Designing a nanobody against a bacterial globin

The target is a globin from a Gammaproteobacteria bacterium: MDTNDRDLIMRSLERCAERAGDIAPIVYGRWLDDDPAAAELMRLTDEYMRGRMLEQVIEALLDPATTDPGGYIGWEYDNHRAYGATAVMYRTFLKAFVGVVREASGNDWNGAEAAAWSSRVAAVLAAVDRRDAD

The binder starts as this nanobody: QVQLVETGGGLVQAGGSLRLSCAASGNIFRLYSMGWFRQAPGKQRELVAAITPSGSTDYADSVKGRFTISRDNTKGSVYLQMNSLKPEDTAVYYCAAVSIGRPRDKYSYWGRGTQVTVSS

Here is the predicted structure of the unmutated complex.
């Protein structure tokens, strides 16, 4: 992830924070409706845990090194794979999350932001897929 | 996620000024709504001033026109400029933060506080 893409992602998240407020119920509601296996995995998590998890996802998305070989995303996926997390769940989660960010932006969402998000999501999913291919 | 450390408290005479600073850690500071709270002995903690990621502000009626909240997203800092101080402003002042995944009034991160004492 280059500096320009990180800045575009940060700007879209700032807009989301300003406009939408508490997005965790919306993101998790959408994700878990879309992914029944994720709903089962997440059944014992509460609102506080989900909010903290979303913060951790945002921190990881904005740190370029997390998708490097040996970086945080691969390591985090390995840990959660033992508890039943799958690459599909990462994909469905990121789809829900980006959808919420885009919708909060409304008409201010633009092609450069879409491309930056698409590129970053692809990097995360590649890092996850590398661990499955071991 | 974020650690908050307040500085700038102290003793000041009525009519004087103080500037409080809050240093915030972490790479997502720009996404937090920030607030200053205060608590006088025997009273409930109250919101004094709040500032959004974009810099929109809100103030308690008792401090409007005297206090100014600001933020520096590059340094990761929040400030409270307190002018025309009154003895009733005496309190412990707390910096607080709420992140993007939480309701705007659900402050989840708190500093340890800094004492402000305004003598008559």
């Amino acid at each position: 992830m280059d500096t320009n893409d990180r800045d575009l992602i940060m700007r879209s998240l700032e807009r989301c924070a300003e406009r939408a407020g508490d997005i965790a119920p919306i993101v998790y509601g959408r994700w878990l409706d879309d992914d029944p296996a994720a709903a089962e995995l997440m059944r014992l998590t509460d609102e506080y845990m989900r909010g903290r998890m979303l913060e951790q996802v945002i921190e990881a998305l904005l740190d370029p090194a997390t998708t490097d070989p040996g970086g945080y995303i691969g390591w985090e996926y390995d840990n959660h794979r033992a508890y039943g997390a799958t690459a599909v769940m990462y994909r469905t989660f990121l789809k829900a999350f980006v959808g919420v960010v885009r919708e909060a932006s409304g008409n201010d969402w633009n092609g450069a932001e879409a491309a930056a998000w698409s590129s970053r999501v692809a990097a995360v999913l590649a890092a996850v897929d590398r661990r499955d291919a071991d | 996620q974020v650690q908050l450390v307040e500085t700038g408290g102290g003793l000041v005479q009525a009519g004087g000024s103080l500037r409080l600073s809050c240093a915030a850690s972490g790479n997502i500071f720009r996404l937090y709504s920030m607030g200053w709270f205060r608590q006088a002995p025997g009273k409930q903690r109250e919101l004094v001033a709040a500032i959004t990621p974009s810099g929109s502000t809100d103030y308690a009626d008792s401090v409007k026109g005297r206090f100014t909240i600001s933020r520096d997203n590059t340094k990761g800092s929040v400030y409270l400029q307190m002018n025309s101080l009154k003895p009733e402003d005496t309190a412990v002042y707390y910096c607080a933060a709420v992140s993007i995944g939480r309701p705007r009034d659900k402050y989840s991160y708190w500093g340890r506080g800094t004492q402000v004492t305004v003598s008559s």

The site is mostly helical, with acidic target residues such as E14, D22, E55 and E59 around the nonpolar M10, L13, I23 and I58. Numbering runs sequentially along each chain, with no antibody scheme. Structures and outcomes are computed, not measured, with binding judged by how a prediction model scores each interface. Each step swaps binder residues in the baseline, the best design so far.

What happens with I28Y/I100Y? The pair is predicted to impair binding severely, and no reliable pose emerges. I28 in CDR1 rested on target E59, and I100 in CDR3 on target C16, A17 and I23. Either ring might be too bulky.

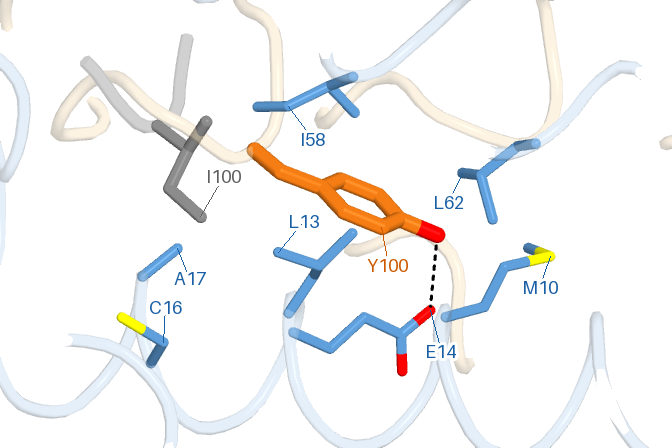
I100Y is shown near target L13, C16 and A17, with the old side chain gray, the new one orange and the target blue. Throughout, dashed lines are the polar contacts of just the one model drawn; the discussion ignores those that don't recur across predictions.

How does Y32F/P53F fare? It is inferior by the score. In CDR1, position 32 loses its faint touch on target E55, while F53 in CDR2 settles against target A17. The binder's T52 and the backbone of S54 lose hydrogen bonds to target E18, which may outweigh the new packing.

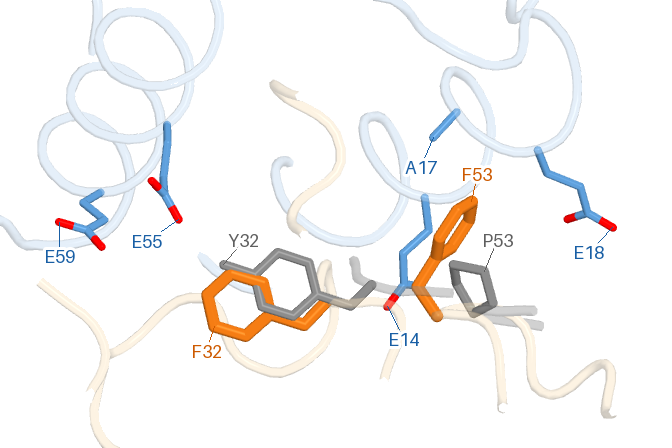
P53F and Y32F are shown with target A17, E18 and E55.

What about L31A/M34I in CDR1? This is predicted to improve binding and becomes the baseline. L31 lay against target M10, L13 and E14, but the pose shifts and A31 meets target E59. The binder's Y32 gains a hydrogen bond to E59, while its R30 leaves a salt bridge with E14 for a spot near target R6. Position 34 has no steady contact in either form, so the smaller residue at 31 plausibly allows the shift, though neither swap is isolated.

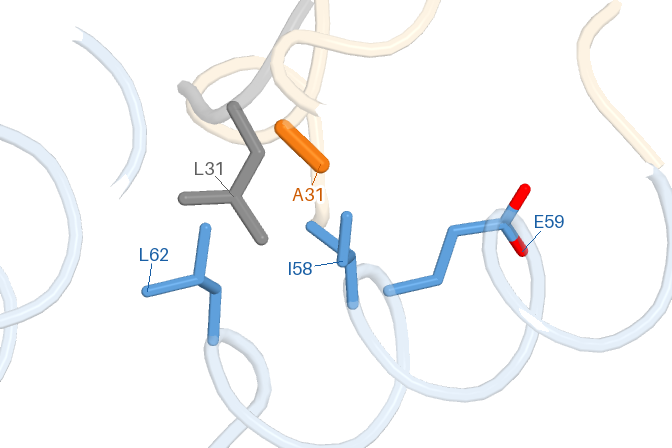
L31A is shown with target I58, E59 and L62, the old binder laid onto the new pose.

Where does A31S/G101P lead? The design is far inferior by the score and has no dependable pose. A31 sat against target E59, and G101 in CDR3 made a backbone-to-backbone hydrogen bond with target I23. Proline lacks an amide hydrogen and restricts the backbone, so it may disrupt that pairing, although the serine could also contribute.

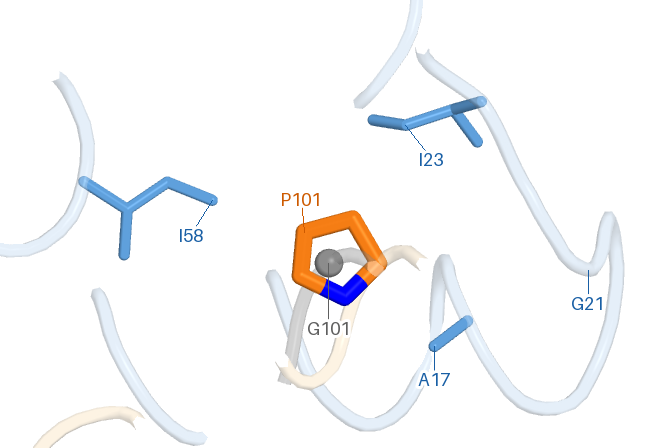
G101P is shown with target A17, G21 and I23.

What does I28R/P53T do? It is predicted to impair binding. I28 touched target E59 and D63, whereas R28 forms a salt bridge with E59. Position 53 trades packing on target M10 for hydrogen bonds to target E14. The binder's Y109 gains contacts, and its S108 loses a hydrogen bond to target R52. The new polar bonds may not repay the lost packing.

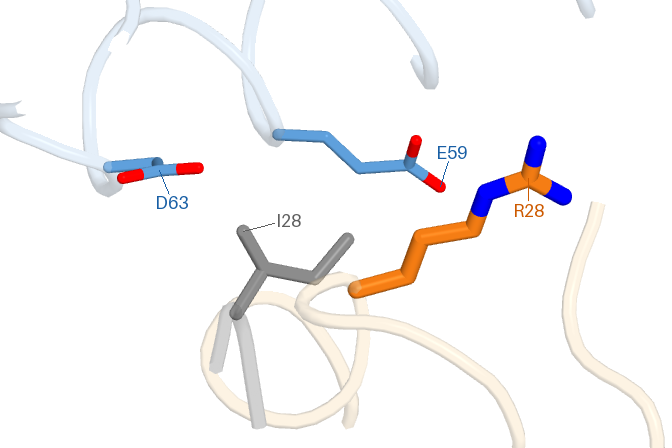
I28R is shown with target E59 and D63.

And S99Y in CDR3? This swap is predicted to impair binding sharply, leaving the pose uncertain. Serine lay against target E55, where there is probably little room for an aromatic ring.

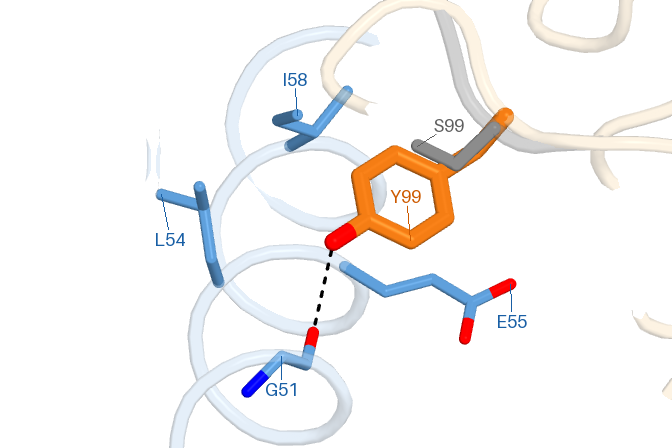
S99Y is shown with target G51, L54, E55 and I58.

What comes of R102S/S108G, both in CDR3? By the score it is far inferior, with no trustworthy pose. R102 formed salt bridges with target D22 and E55 and a hydrogen bond to the backbone of target G51, while S108 bonded to target R52. The replacements lack the charge at 102 and the hydroxyl at 108, and either loss could matter.

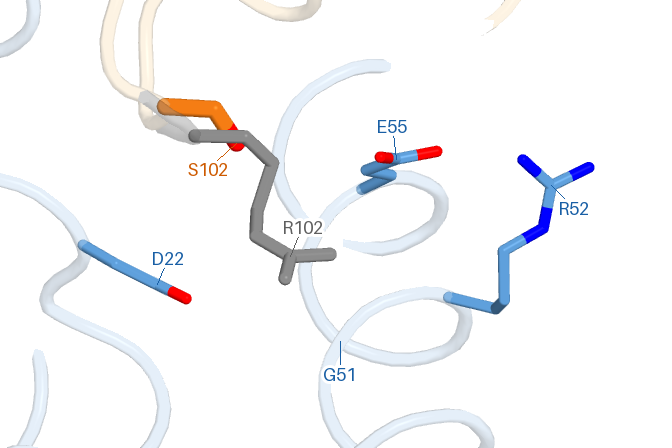
R102S is shown with target D22, G51 and E55.

How does R30S/I100L compare? The score is essentially unchanged, so the baseline stays. S30 removes a positive charge near target R6 but only grazes M10 and L62. I100 nestled against target M10, L13 and I58, whereas leucine meets L13 and E14. Relief from repulsion may offset poorer packing.

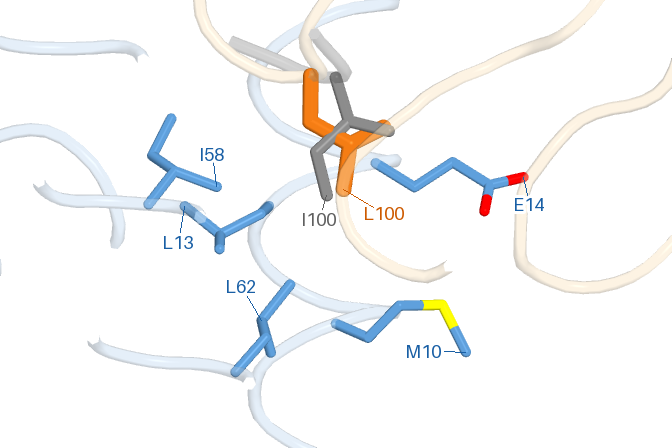
I100L is shown with target M10, L13, E14 and I58.

What about R30Y alone? It is superior by the score and is carried forward. Arginine pressed against target R6, like charge beside like charge. Tyrosine keeps the contact without the charge, which probably explains the gain.

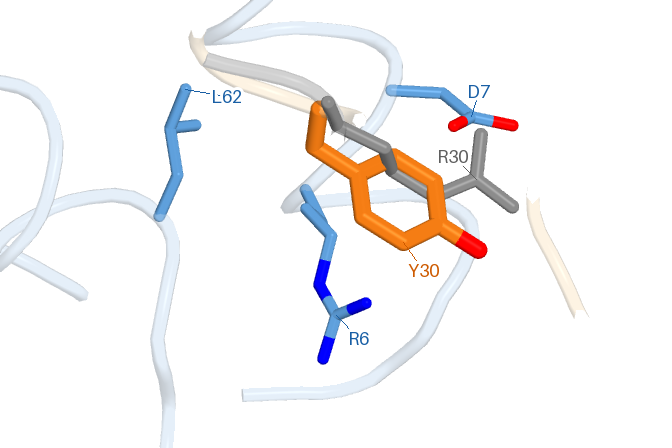
R30Y is shown with target R6, D7 and L62.

What is the effect of T52Y in CDR2? It is predicted to impair binding greatly. Threonine sat against target E14 and hydrogen-bonded to it, while tyrosine scarcely reaches it. The binder's Y30 gains a bond to the backbone of target L62, but N27, A31 and P53 lose their contacts with target D63, E59 and M10, respectively. The ring seems to unsettle the wider interface.

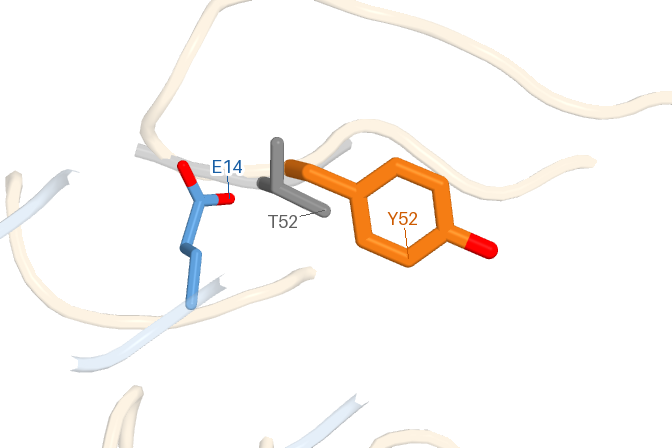
T52Y is shown with target E14.

How about T52Y/R102N? The pair is far inferior by the score and yields no reliable pose. Besides replacing the threonine at target E14, it removes the charge that paired with target D22 and E55. Since T52Y alone is already costly, the asparagine's share is unclear.

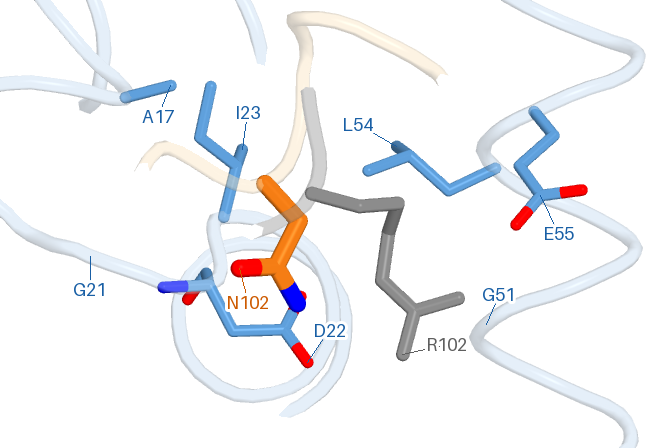
R102N is shown with target D22, G51 and E55, the variant laid onto the earlier design's pose.

What follows from G101A/Y109T in CDR3? These swaps are predicted to impair binding. A101 touches target I23 and I58 but lacks glycine's backbone bond to I23, and T109 loses tyrosine's light contact with target R52 and E59. The binder's R102 also loses its hold on target G51 and its packing on E55. Even a methyl group at 101 may displace the loop, though the swap at 109 could share the cost.

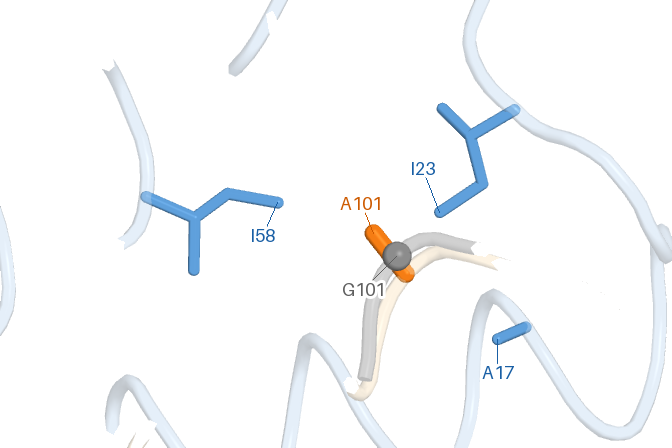
G101A is shown with target A17, I23 and I58.

What does A31I bring? The result is far inferior by the score. Isoleucine leans on target L62 instead of E59. The binder's Y32 and Y109 gain hydrogen bonds to target E55, but Y32 loses packing on E59, N27 its bond to target D63, and P53 its contact with target M10. The larger side chain seems to push the binder out of place.

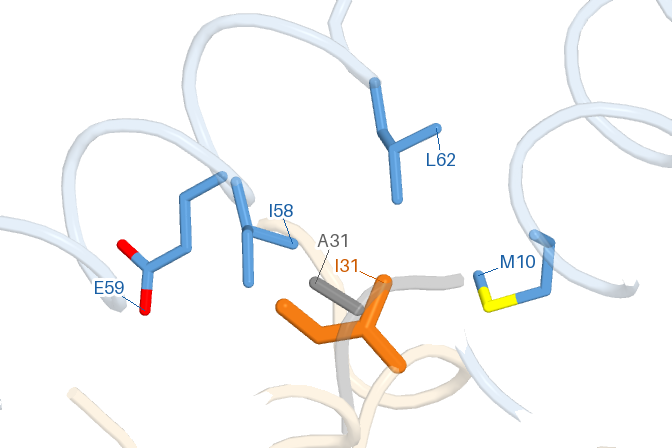
A31I is shown with target I58, E59 and L62.

And A31E? This is predicted to impair binding heavily, and the pose becomes uncertain. Alanine lay against target E59, so glutamate probably brings both crowding and charge repulsion.

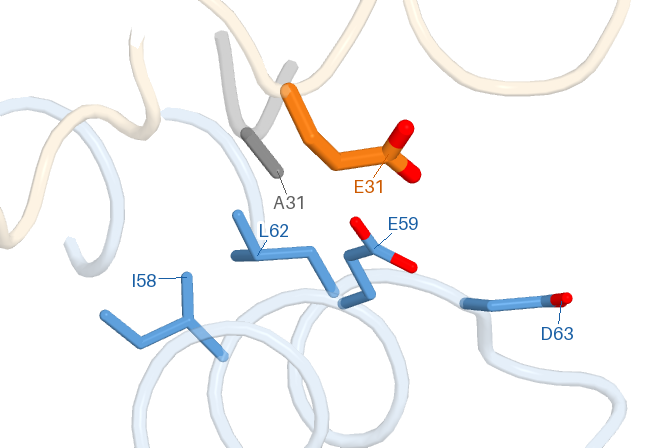
A31E is shown with target E59, L62 and D63.

How does Y32H/R102G turn out? The score ranks it far inferior, with no dependable pose. Y32 rested on target E59 and hydrogen-bonded to it, a reach histidine may lack. Glycine at 102 removes the salt bridges to target D22 and E55. Either swap could be responsible.

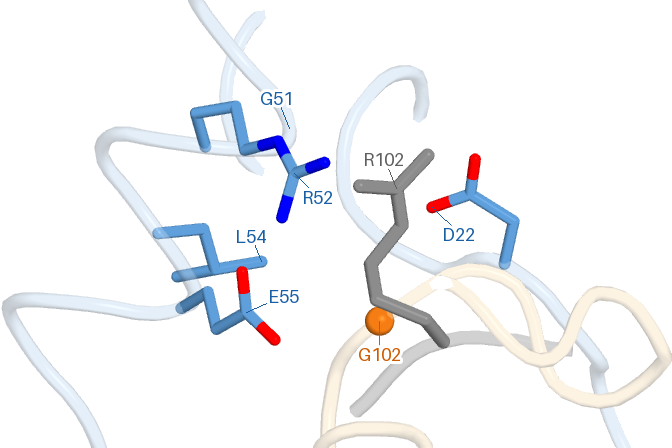
R102G is shown with target D22, G51 and E55.

The best design carries R30Y/L31A/M34I. It is far superior to the start by the score, and its predicted interface is confident.

Its sequence is: QVQLVETGGGLVQAGGSLRLSCAASGNIFYAYSIGWFRQAPGKQRELVAAITPSGSTDYADSVKGRFTISRDNTKGSVYLQMNSLKPEDTAVYYCAAVSIGRPRDKYSYWGRGTQVTVSS

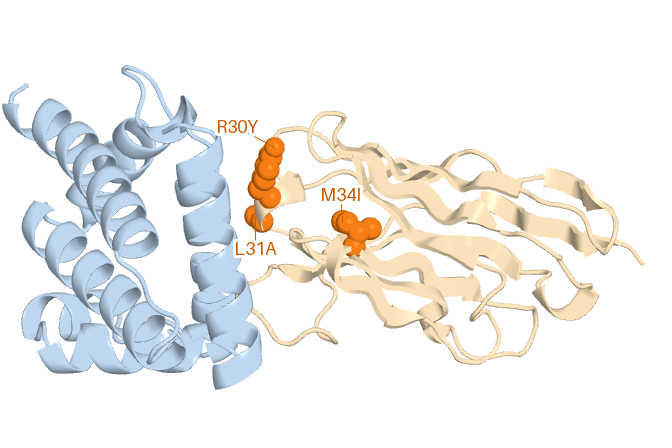
The final complex shows the target in pale blue and the binder in pale orange, with changed side chains as orange spheres.

So what does this target want? In the binder's CDR1, the predictions favor an uncharged tyrosine at 30 against target R6, a small alanine at 31 against E59, and hydrogen bonds from Y32 to E59 and N27 to D63. In CDR2, they favor the compact hydroxyl residues T52 and S54 at target E14, with P53 on M10.

In CDR3, they favor a small S99 at target E55, an aliphatic residue at 100 on the nonpolar patch around L13, and G101 pairing with the backbone of I23. R102 bridges target D22 and E55, supported by P103 on D22 and S108 bonding to R52 and E55. Every design lacking that arginine fares far worse, though each also carries another swap.

The predictions argue against bulk at binder positions 31, 52 and 99, and against like charges facing target R6 or E59.